How can a small protein grip a surface where greasy side chains sit among polar groups and exposed loop backbone? It has to cover the first without stripping water from the others and leaving them unpaired. That is the problem posed by this site on NrdI, a flavoprotein from Bacillaceae involved in assembling class Ib ribonucleoside-diphosphate reductase.

The target sequence is: MIIVYDSLTGNVKRFIDKVKNKNESLRVENIATIPIVDDDYILVTYTIGMGKVPDSTQKFLNKNSNKLKAVIVSGNIIWGDNFGKAGDTISKQYNIPLIMKIELSGTQQNVDQFIQEVAKFDNNSKMDSTQQ

The starting design, a helical minibinder of 88 residues, is: QKISESFESLDELQKKMQDLVKNGTIEEMKEFVKQYKGNKDLVMIKFDAMLQLFFMAGDYEKFEEMSEPSDKFDEEMEKKEKEKKLKQ

A model of the two together, with the target as the first chain:
């Protein structure tokens, strides 16, 4: 299982750093440094502007859609009803769960929940997915 | 939810930020973003939104200039909160 992240304004990167500080064994990759994944992955990305999926995130997904297991999205409350909407778009587009919406760099409670969710997907990725 | 009492201010904030991106200087933008009324979440909300606006407008020079101040402000506030808790 790989944690793959995309960060523009620093907030996703700060969330990822908090996660790594609590679970140093996680394999974490920036989309800028890993164009093709060789294992199942969970995506952590952000929402840009009025609810859009970042172009960098979309380009990565176009090349790696078969290994995507789940998405977490960061948002900014200033965008109102479009808060975290990129996560909803990705979830619908690839038929995978949106696990969490976090605000900016997230809270310690968000970090704890994320680590628990990742553990569930590591177990589930070894199981047959015939139950859709 | 942390700033629910500021719903009207969010609309004004968005309009002010868009004006500053189009018409302001970097120093005016740095000063505006660093202002807060005892709620540091408003500062980080402003930094994130302003960085996004510069990026979407293609003004990568201003985007890069504001990125380091954003990181430094977050680090500074975490340090101050840690020091405040140690004094209690």
């Amino acid at each position: 299982m790989i944690i793959v992240y995309d960060s523009l304004t620093g907030n996703v990167k700060r969330f990822i750093d908090k996660v790594k500080n609590k679970n140093e064994s996680l394999r974490v990759e920036n989309i800028a440094t890993i164009p093709i994944v060789d294992d199942d992955y969970i995506l952590v990305t952000y929402t840009i502007g009025m609810g859009k999926v970042p172009d960098s995130t979309q380009k990565f997904l176009n090349k790696n859609s078969n290994k995507l297991k789940a998405v977490i999205v960061s948002g900014n409350i200033i965008w109102g009803d479009n808060f975290g909407k990129a996560g909803d778009t990705i979830s619908k587009q690839y038929n995978i769960p949106l696990i969490m919406k976090i605000e900016l760099s997230g809270t310690q409670q968000n970090v704890d929940q994320f680590i628990q969710e990742v553990a569930k997907f590591d177990n589930n990725s070894k199981m047959d997915s015939t139950q859709q | 939810q942390k700033i629910s009492e500021s719903f009207e201010s969010l609309d004004e904030l968005q309009k002010k930020m868009q004006d500053l991106v189009k018409n302001g200087t970097i120093e005016e933008m740095k000063e505006f973003v660093k202002q807060y009324k005892g709620n540091k979440d408003l500062v980080m909300i402003k930094f994130d939104a302003m960085l996004q606006l510069f990026f979407m407008a293609g003004d990568y020079e201003k985007f890069e200039e504001m990125s380091e101040p954003s990181d430094k402000f977050d680090e500074e506030m975490e340090k101050k909160e840690k020091e405040k808790k140690l004094k209690q």

Every structure and outcome here is computed, not measured. Each design is built on and compared with the best so far, called the reference. Substitutions are always in the binder.

What happens with Asp48→Ile? This aspartate in helix 3 hydrogen-bonds to the target's Thr9, Asn11 and Asn76 and rests against Thr9 and Leu104. The design ranks far lower than the start, and the model cannot place it reliably. Isoleucine's side chain forms no hydrogen bonds, so it probably leaves this polar cluster unsatisfied.

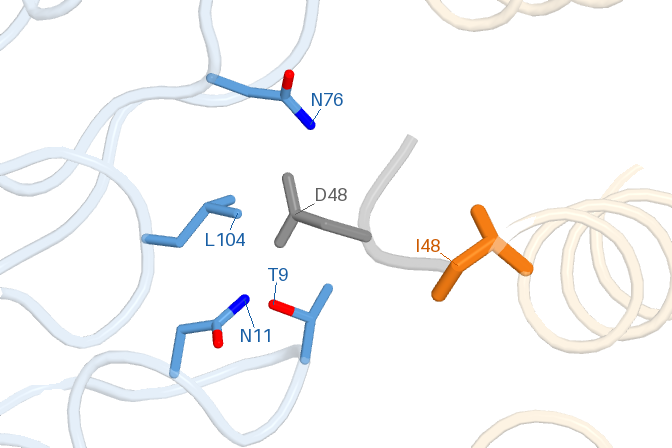
Asp48→Ile is overlaid on the reference pose, with the old side chain gray, the new one orange and target Thr9, Asn11, Asn76 and Leu104 blue. Throughout, dashed lines are the polar contacts of just the one model drawn; only those that persist from model to model count as bonds in the text.

How about Asp48→Leu with Gln52→Ser? Gln52, a turn along from the aspartate, hydrogen-bonds to the backbone of target Thr47 and Gly49. This design is far less likely to bind, by the model. No dependable pose emerges. Leucine shares isoleucine's lack of polar groups, though this pair alone cannot assign the blame.

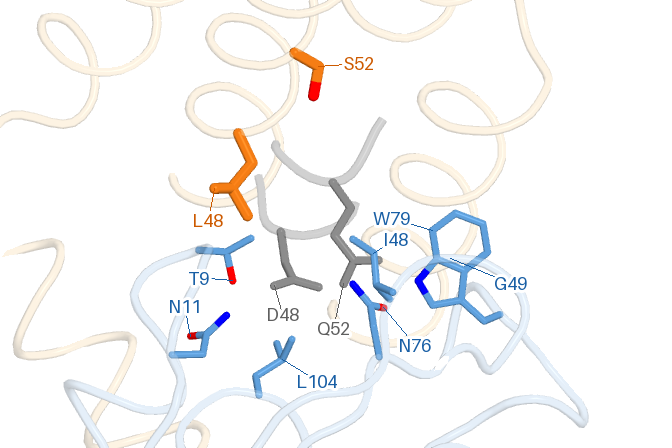
Asp48→Leu and Gln52→Ser are overlaid on the reference pose near target Thr9, Asn11, Gly49, Asn76 and Trp79.

What do Leu13→Gly and Phe63→Asn do together? Leu13 in helix 1 touches target Ile78, and Phe63 in helix 4 touches target Leu8. The pair underperforms badly in silico, with no settled placement. Both substitutions remove hydrophobic bulk, and glycine may also loosen its helix, so either could be responsible.

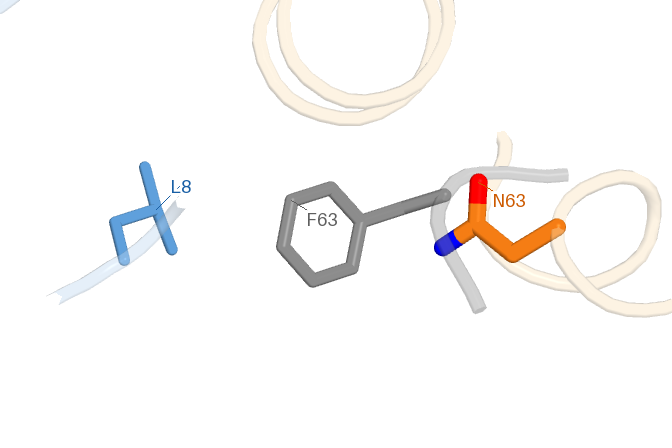
Phe63→Asn is overlaid on the reference pose beside target Leu8.

Does Gln18→Ile matter, at a helix 1 position with no lasting target contact? The design ranks higher and becomes the reference. Ile18 has no steady partner either, but binder Leu10 now meets target Ile77, binder Ile3 leaves it, and binder Gln52 gains a hydrogen bond to target Trp79. The benefit may be indirect, through the way helix 1 settles.

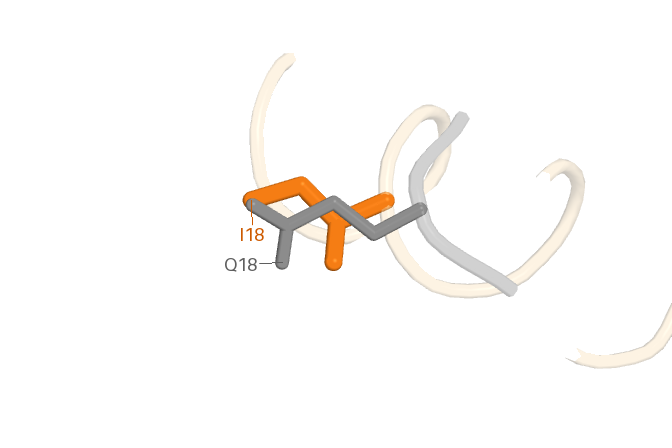
Gln18→Ile is shown with no target residue close enough to draw.

With Ile18 in place, how does Asp74→Tyr fare? The aspartate, in helix 4, lies against target Arg14 and forms a salt bridge with it. The design outperforms the reference in silico, and Tyr74 is carried forward. Tyrosine keeps the contact without the salt bridge, while binder Gln52 loses its bond to target Thr47. An aromatic ring can lie along arginine's flat charged group, which may be worth more than an ion pair competing with water.

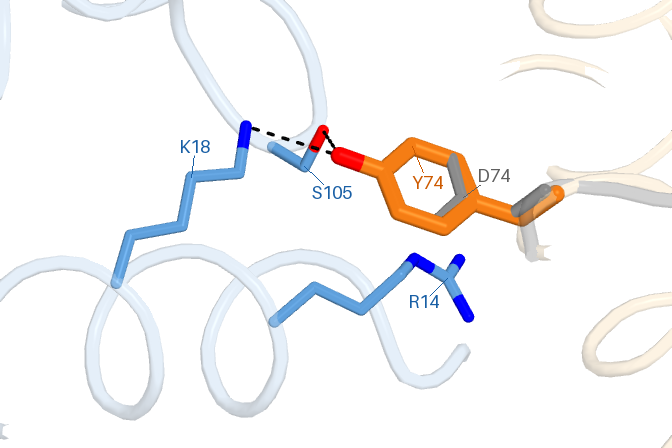
Asp74→Tyr appears with target Arg14, Lys18 and Ser105.

What follows from Asp71→Asn and Glu78→Pro, both in helix 4? Asp71 forms a salt bridge with target Arg14, and Glu78 only grazes target Lys18. The ranking is about the same, so the reference stays. Asn71 hydrogen-bonds to Arg14, perhaps an adequate replacement, and Pro78 makes no lasting contact. Binder Gln52 regains its bond to target Thr47 but stops leaning on Trp79.

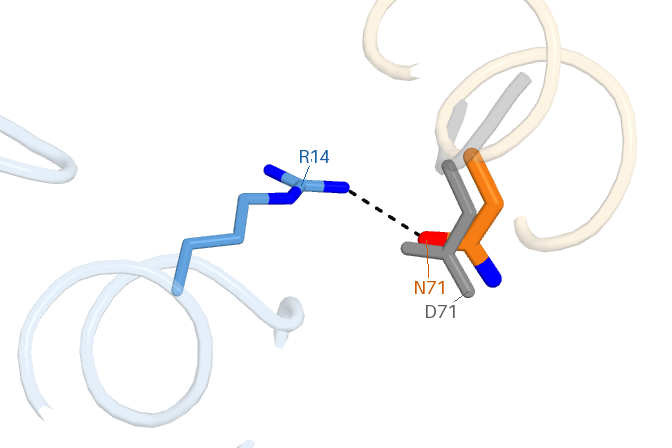
Asp71→Asn is drawn beside target Arg14.

What if Gln52→Lys comes with Leu53→Val? Both helix 3 residues lie against target Trp79, and Gln52 hydrogen-bonds to it and to the Gly49 backbone. By the model, binding becomes far less likely, and no trustworthy pose is found. Lysine may bury an unpaired charge, while valine is shorter than leucine and less suited to a helix; their effects cannot be separated.

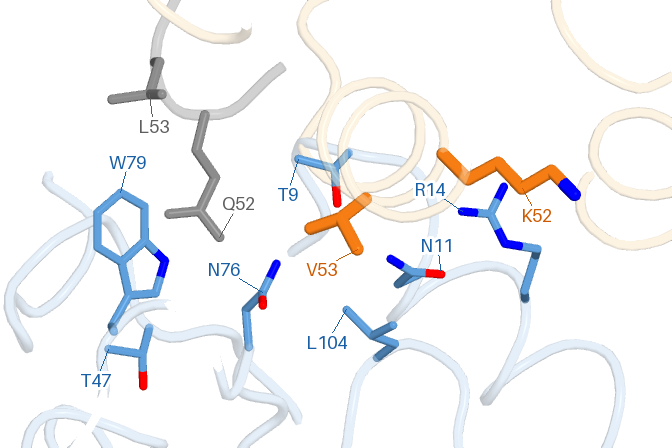
Gln52→Lys and Leu53→Val are overlaid on the reference pose among target residues including Thr9, Thr47, Asn76 and Trp79.

How does the binder respond to Leu10→Ala with Lys46→Ile? Leu10 in helix 1 touches target Ile77, whereas Lys46 in helix 3 has no regular target partner. This design ranks higher, and both substitutions enter the reference. Ala10 sits against target Ile78, and Ile46 makes no steady contact. Binder Lys2 now reaches target Ile77 and Glu103, forming a salt bridge with the latter. The helices may fit together better, but neither substitution can be credited alone.

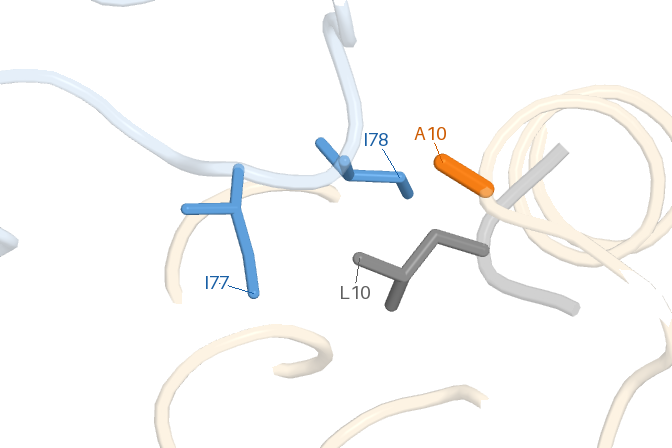
Leu10→Ala is shown with target Ile77 and Ile78.

What does Ile46→Ala do at that same position, away from direct contact? It ranks far lower. Alanine does not engage the target either, and binder Lys2 stops nestling against target Ile77 and Glu103. Those contacts hardly explain so large a drop; isoleucine may instead support the binder's own fold.

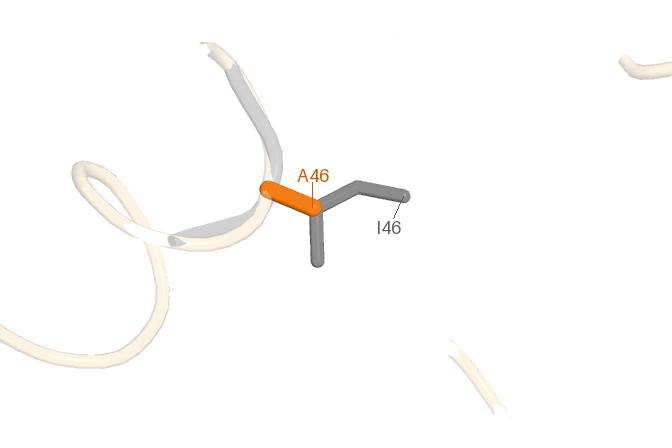
Ile46→Ala is shown with no target residue in drawing range.

And Lys34→Asn, at a helix 2 position without a consistent target contact? It performs about level with the reference in silico and is not kept. Asparagine likewise finds no partner, so this position probably has little bearing on the interface.

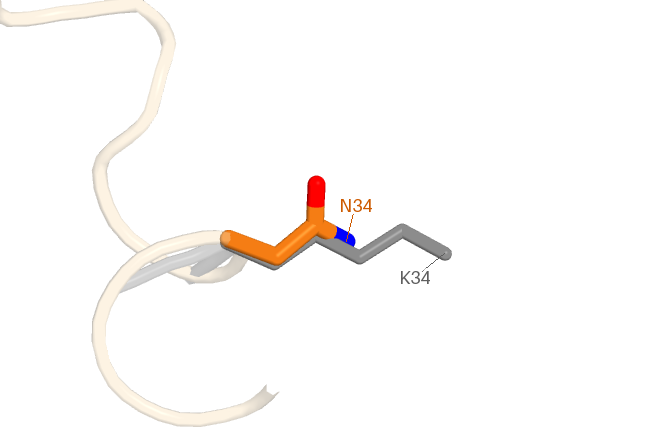
Lys34→Asn appears with no target residue near enough to include.

Where do Gln14→Glu and Ile45→Thr lead? Gln14 in helix 1 hydrogen-bonds to the backbone of target Ile78 and touches Ile78 and Trp79. Ile45 in helix 3 contacts target Ile77 and makes a backbone hydrogen bond to Asn76. The design underperforms in silico. Glu14 keeps the packing but loses its hydrogen bond, and Thr45 does the reverse. Binder Lys2 loses its contacts, while binder Ala49 gains target Trp79. The missing amide donor, the smaller hydrophobic surface or both could account for the decline.

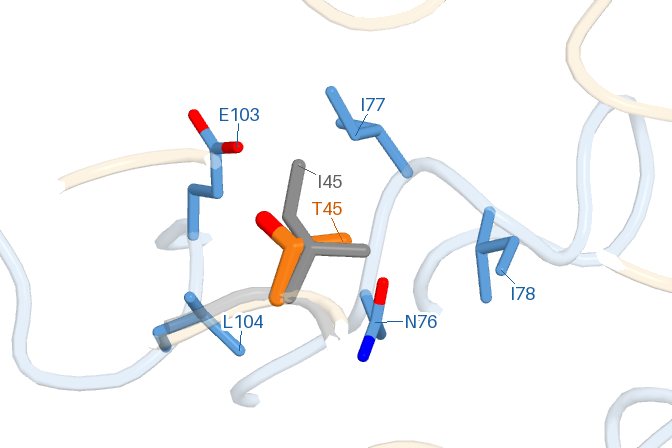
Ile45→Thr is drawn with target Asn76, Ile77, Ile78, Glu103 and Leu104.

What is the effect of Phe55→Leu, where a helix 3 ring spans target Leu8 and Ile48? The design is less likely to bind, by the model. Leucine reaches only Leu8. Binder Asp48 and Phe63 also stop pressing on target Thr9 and Leu8 respectively, and binder Gln52 loses its bond to target Trp79. The larger ring seems to help seat its neighbours.

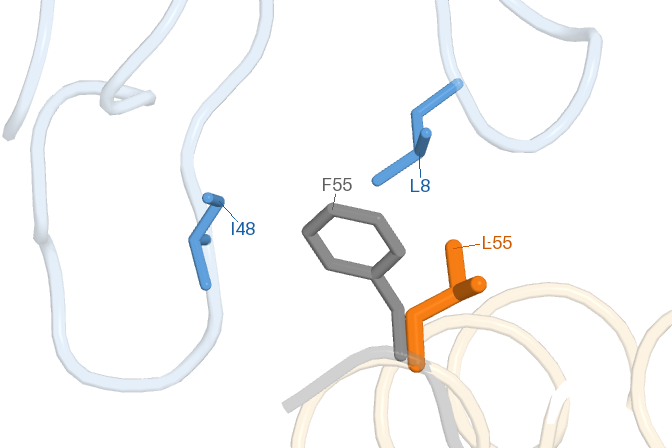
Phe55→Leu appears beside target Leu8 and Ile48.

How does Gln52→Ser do when paired with Lys87→Asn? In this reference, Gln52 bonds to the backbone of target Thr47 and Gly49, and both bonds to and touches Trp79. Lys87 in helix 4 has no stable contact. The design ranks about equally, and the reference stands. Ser52 retains only the Gly49 bond, and Asn87 stays unengaged. A small polar residue apparently suffices at 52, which points to Asp48→Leu as the main cause of the earlier drop with Ser52.

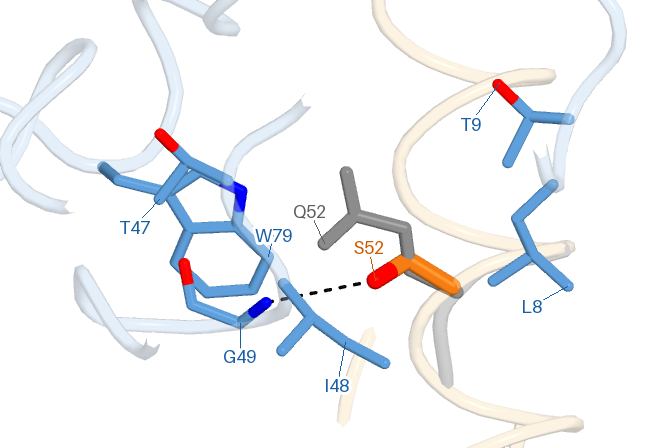
Gln52→Ser is shown among target Leu8, Thr9, Thr47, Ile48, Gly49 and Trp79.

What comes of Ile3→Trp, in a binder loop that again touches target Ile77? By the model, binding is about as likely as before, and the substitution is not adopted. Tryptophan covers both Ile77 and Ile78, but binder Lys2 loses its contacts with target Ile77 and Glu103. Gain and loss may cancel, or both may count for little.

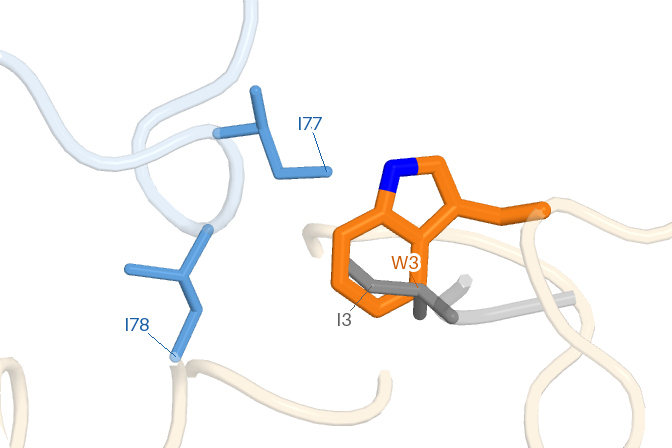
Ile3→Trp is drawn with target Ile77 and Ile78, the old binder overlaid on the new pose.

What about Gln14→Gly with Ile45→Met? The glutamine holds target Ile78 and Trp79, and the isoleucine target Asn76 and Ile77. The pair ranks lower. Met45 keeps the backbone bond and touches both Ile77 and Ile78, but Gly14 has no lasting contact and binder Lys2 disengages. Losing the glutamine side chain is a plausible cause.

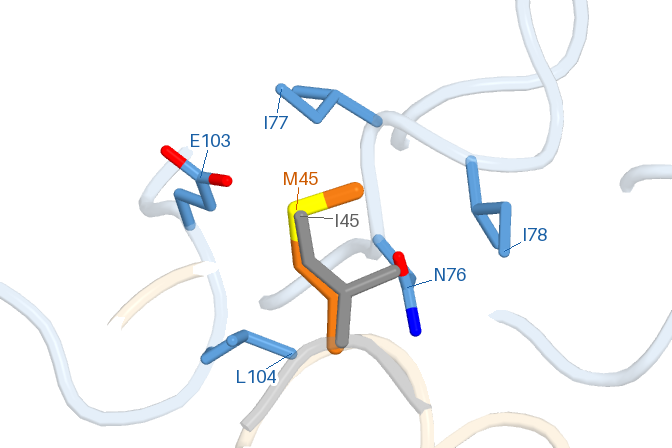
Ile45→Met appears with target Asn76, Ile77, Ile78, Glu103 and Leu104.

How does Gln14→Gly fare alone, at that same contact with target Ile78 and Trp79? It too underperforms in silico, so the methionine is not needed for a decline. Gly14 merely brushes Ile78, binder Ile45 picks up contact with that residue, and binder Lys2 again lets go. Glutamate and glycine both lack glutamine's donor group, suggesting that the bond to the target backbone matters, though glycine may also weaken the helix.

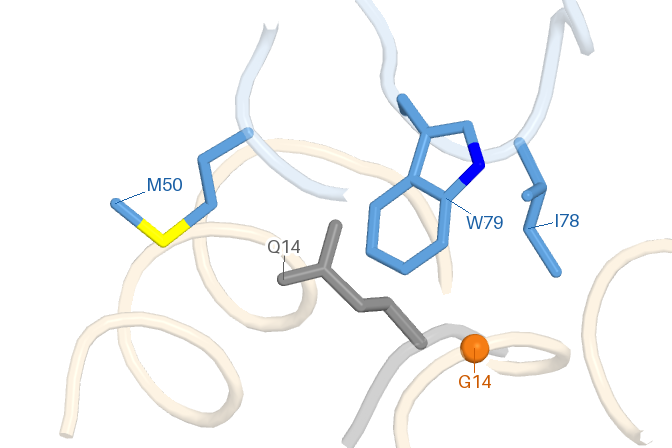
Gln14→Gly is shown near target Met50, Ile78 and Trp79.

What results from Leu13→Phe with Leu51→Gln? Leu13 rests on target Ile78, and Leu51 in helix 3 on target Thr9. The design ranks far below the reference. Both new residues keep those partners, and only binder Lys2 loses its contacts, as it does harmlessly with Trp3. The contacts therefore do not explain the result, though crowding by the ring or burial of the amide might.

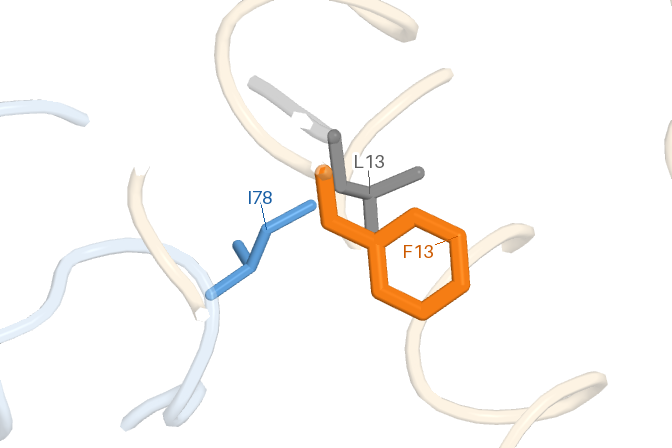
Leu13→Phe is drawn beside target Ile78.

How does Asp48→Tyr compare, replacing the carboxylate that bonds to target Thr9, Asn11 and Asn76 with an aromatic ring and hydroxyl? It is far less likely to bind, by the model. Tyrosine lies against target Thr9, Asn11 and Leu104 and hydrogen-bonds to Arg14, but the original bonds vanish, along with binder Lys2's contacts. Filling the space apparently cannot replace satisfying its polar groups.

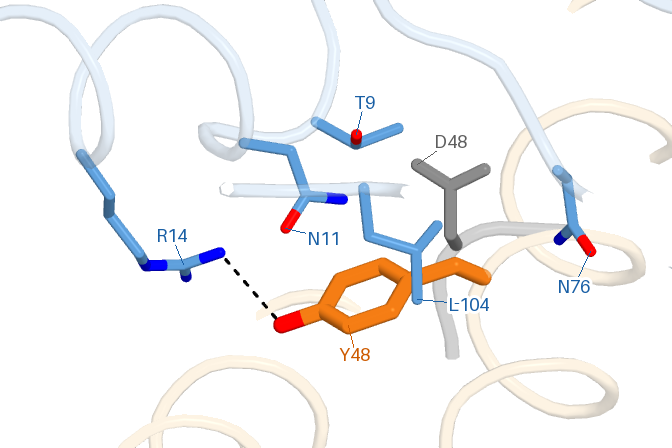
Asp48→Tyr appears among target Thr9, Asn11, Arg14, Asn76 and Leu104.

The best design overall carries Leu10→Ala, Gln18→Ile, Lys46→Ile and Asp74→Tyr. It ranks far higher than the start, and its interface is predicted with confidence.

Its sequence is: QKISESFESADELQKKMIDLVKNGTIEEMKEFVKQYKGNKDLVMIIFDAMLQLFFMAGDYEKFEEMSEPSDKFYEEMEKKEKEKKLKQ

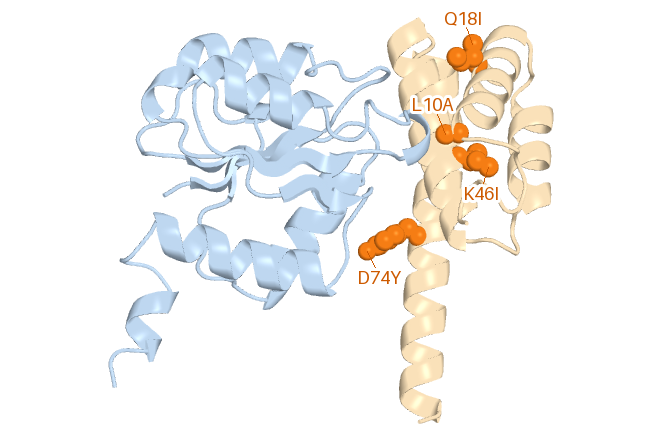
The whole final complex shows the target in pale blue and the binder in pale orange, with side chains that differ from the start as orange spheres.

For this target, the predictions favor a polar centre surrounded by hydrophobic contacts. Binder position 48 wants aspartate, facing target Thr9, Asn11 and Asn76. Neutral hydrogen-bond donors suit the target's backbone: glutamine at 14 for Ile78, and glutamine, or apparently serine, at 52 for Gly49. Around them, phenylalanine at 55 covers target Leu8 and Ile48. The binder's Leu13, Ile45, Leu51, Leu53 and Phe63 seem worth keeping, although each is changed only in a pair. Beside target Arg14, tyrosine is preferred to aspartate at 74, while a charge at 71 appears optional. Away from direct contact, the predictions favor isoleucine at 18 and 46, the latter alongside an alanine at 10 that touches target Ile78.

They disfavor hydrophobic or aromatic replacements at 48, glycine at 14, leucine at 55 and alanine at 46, as well as lysine at 52 combined with valine at 53.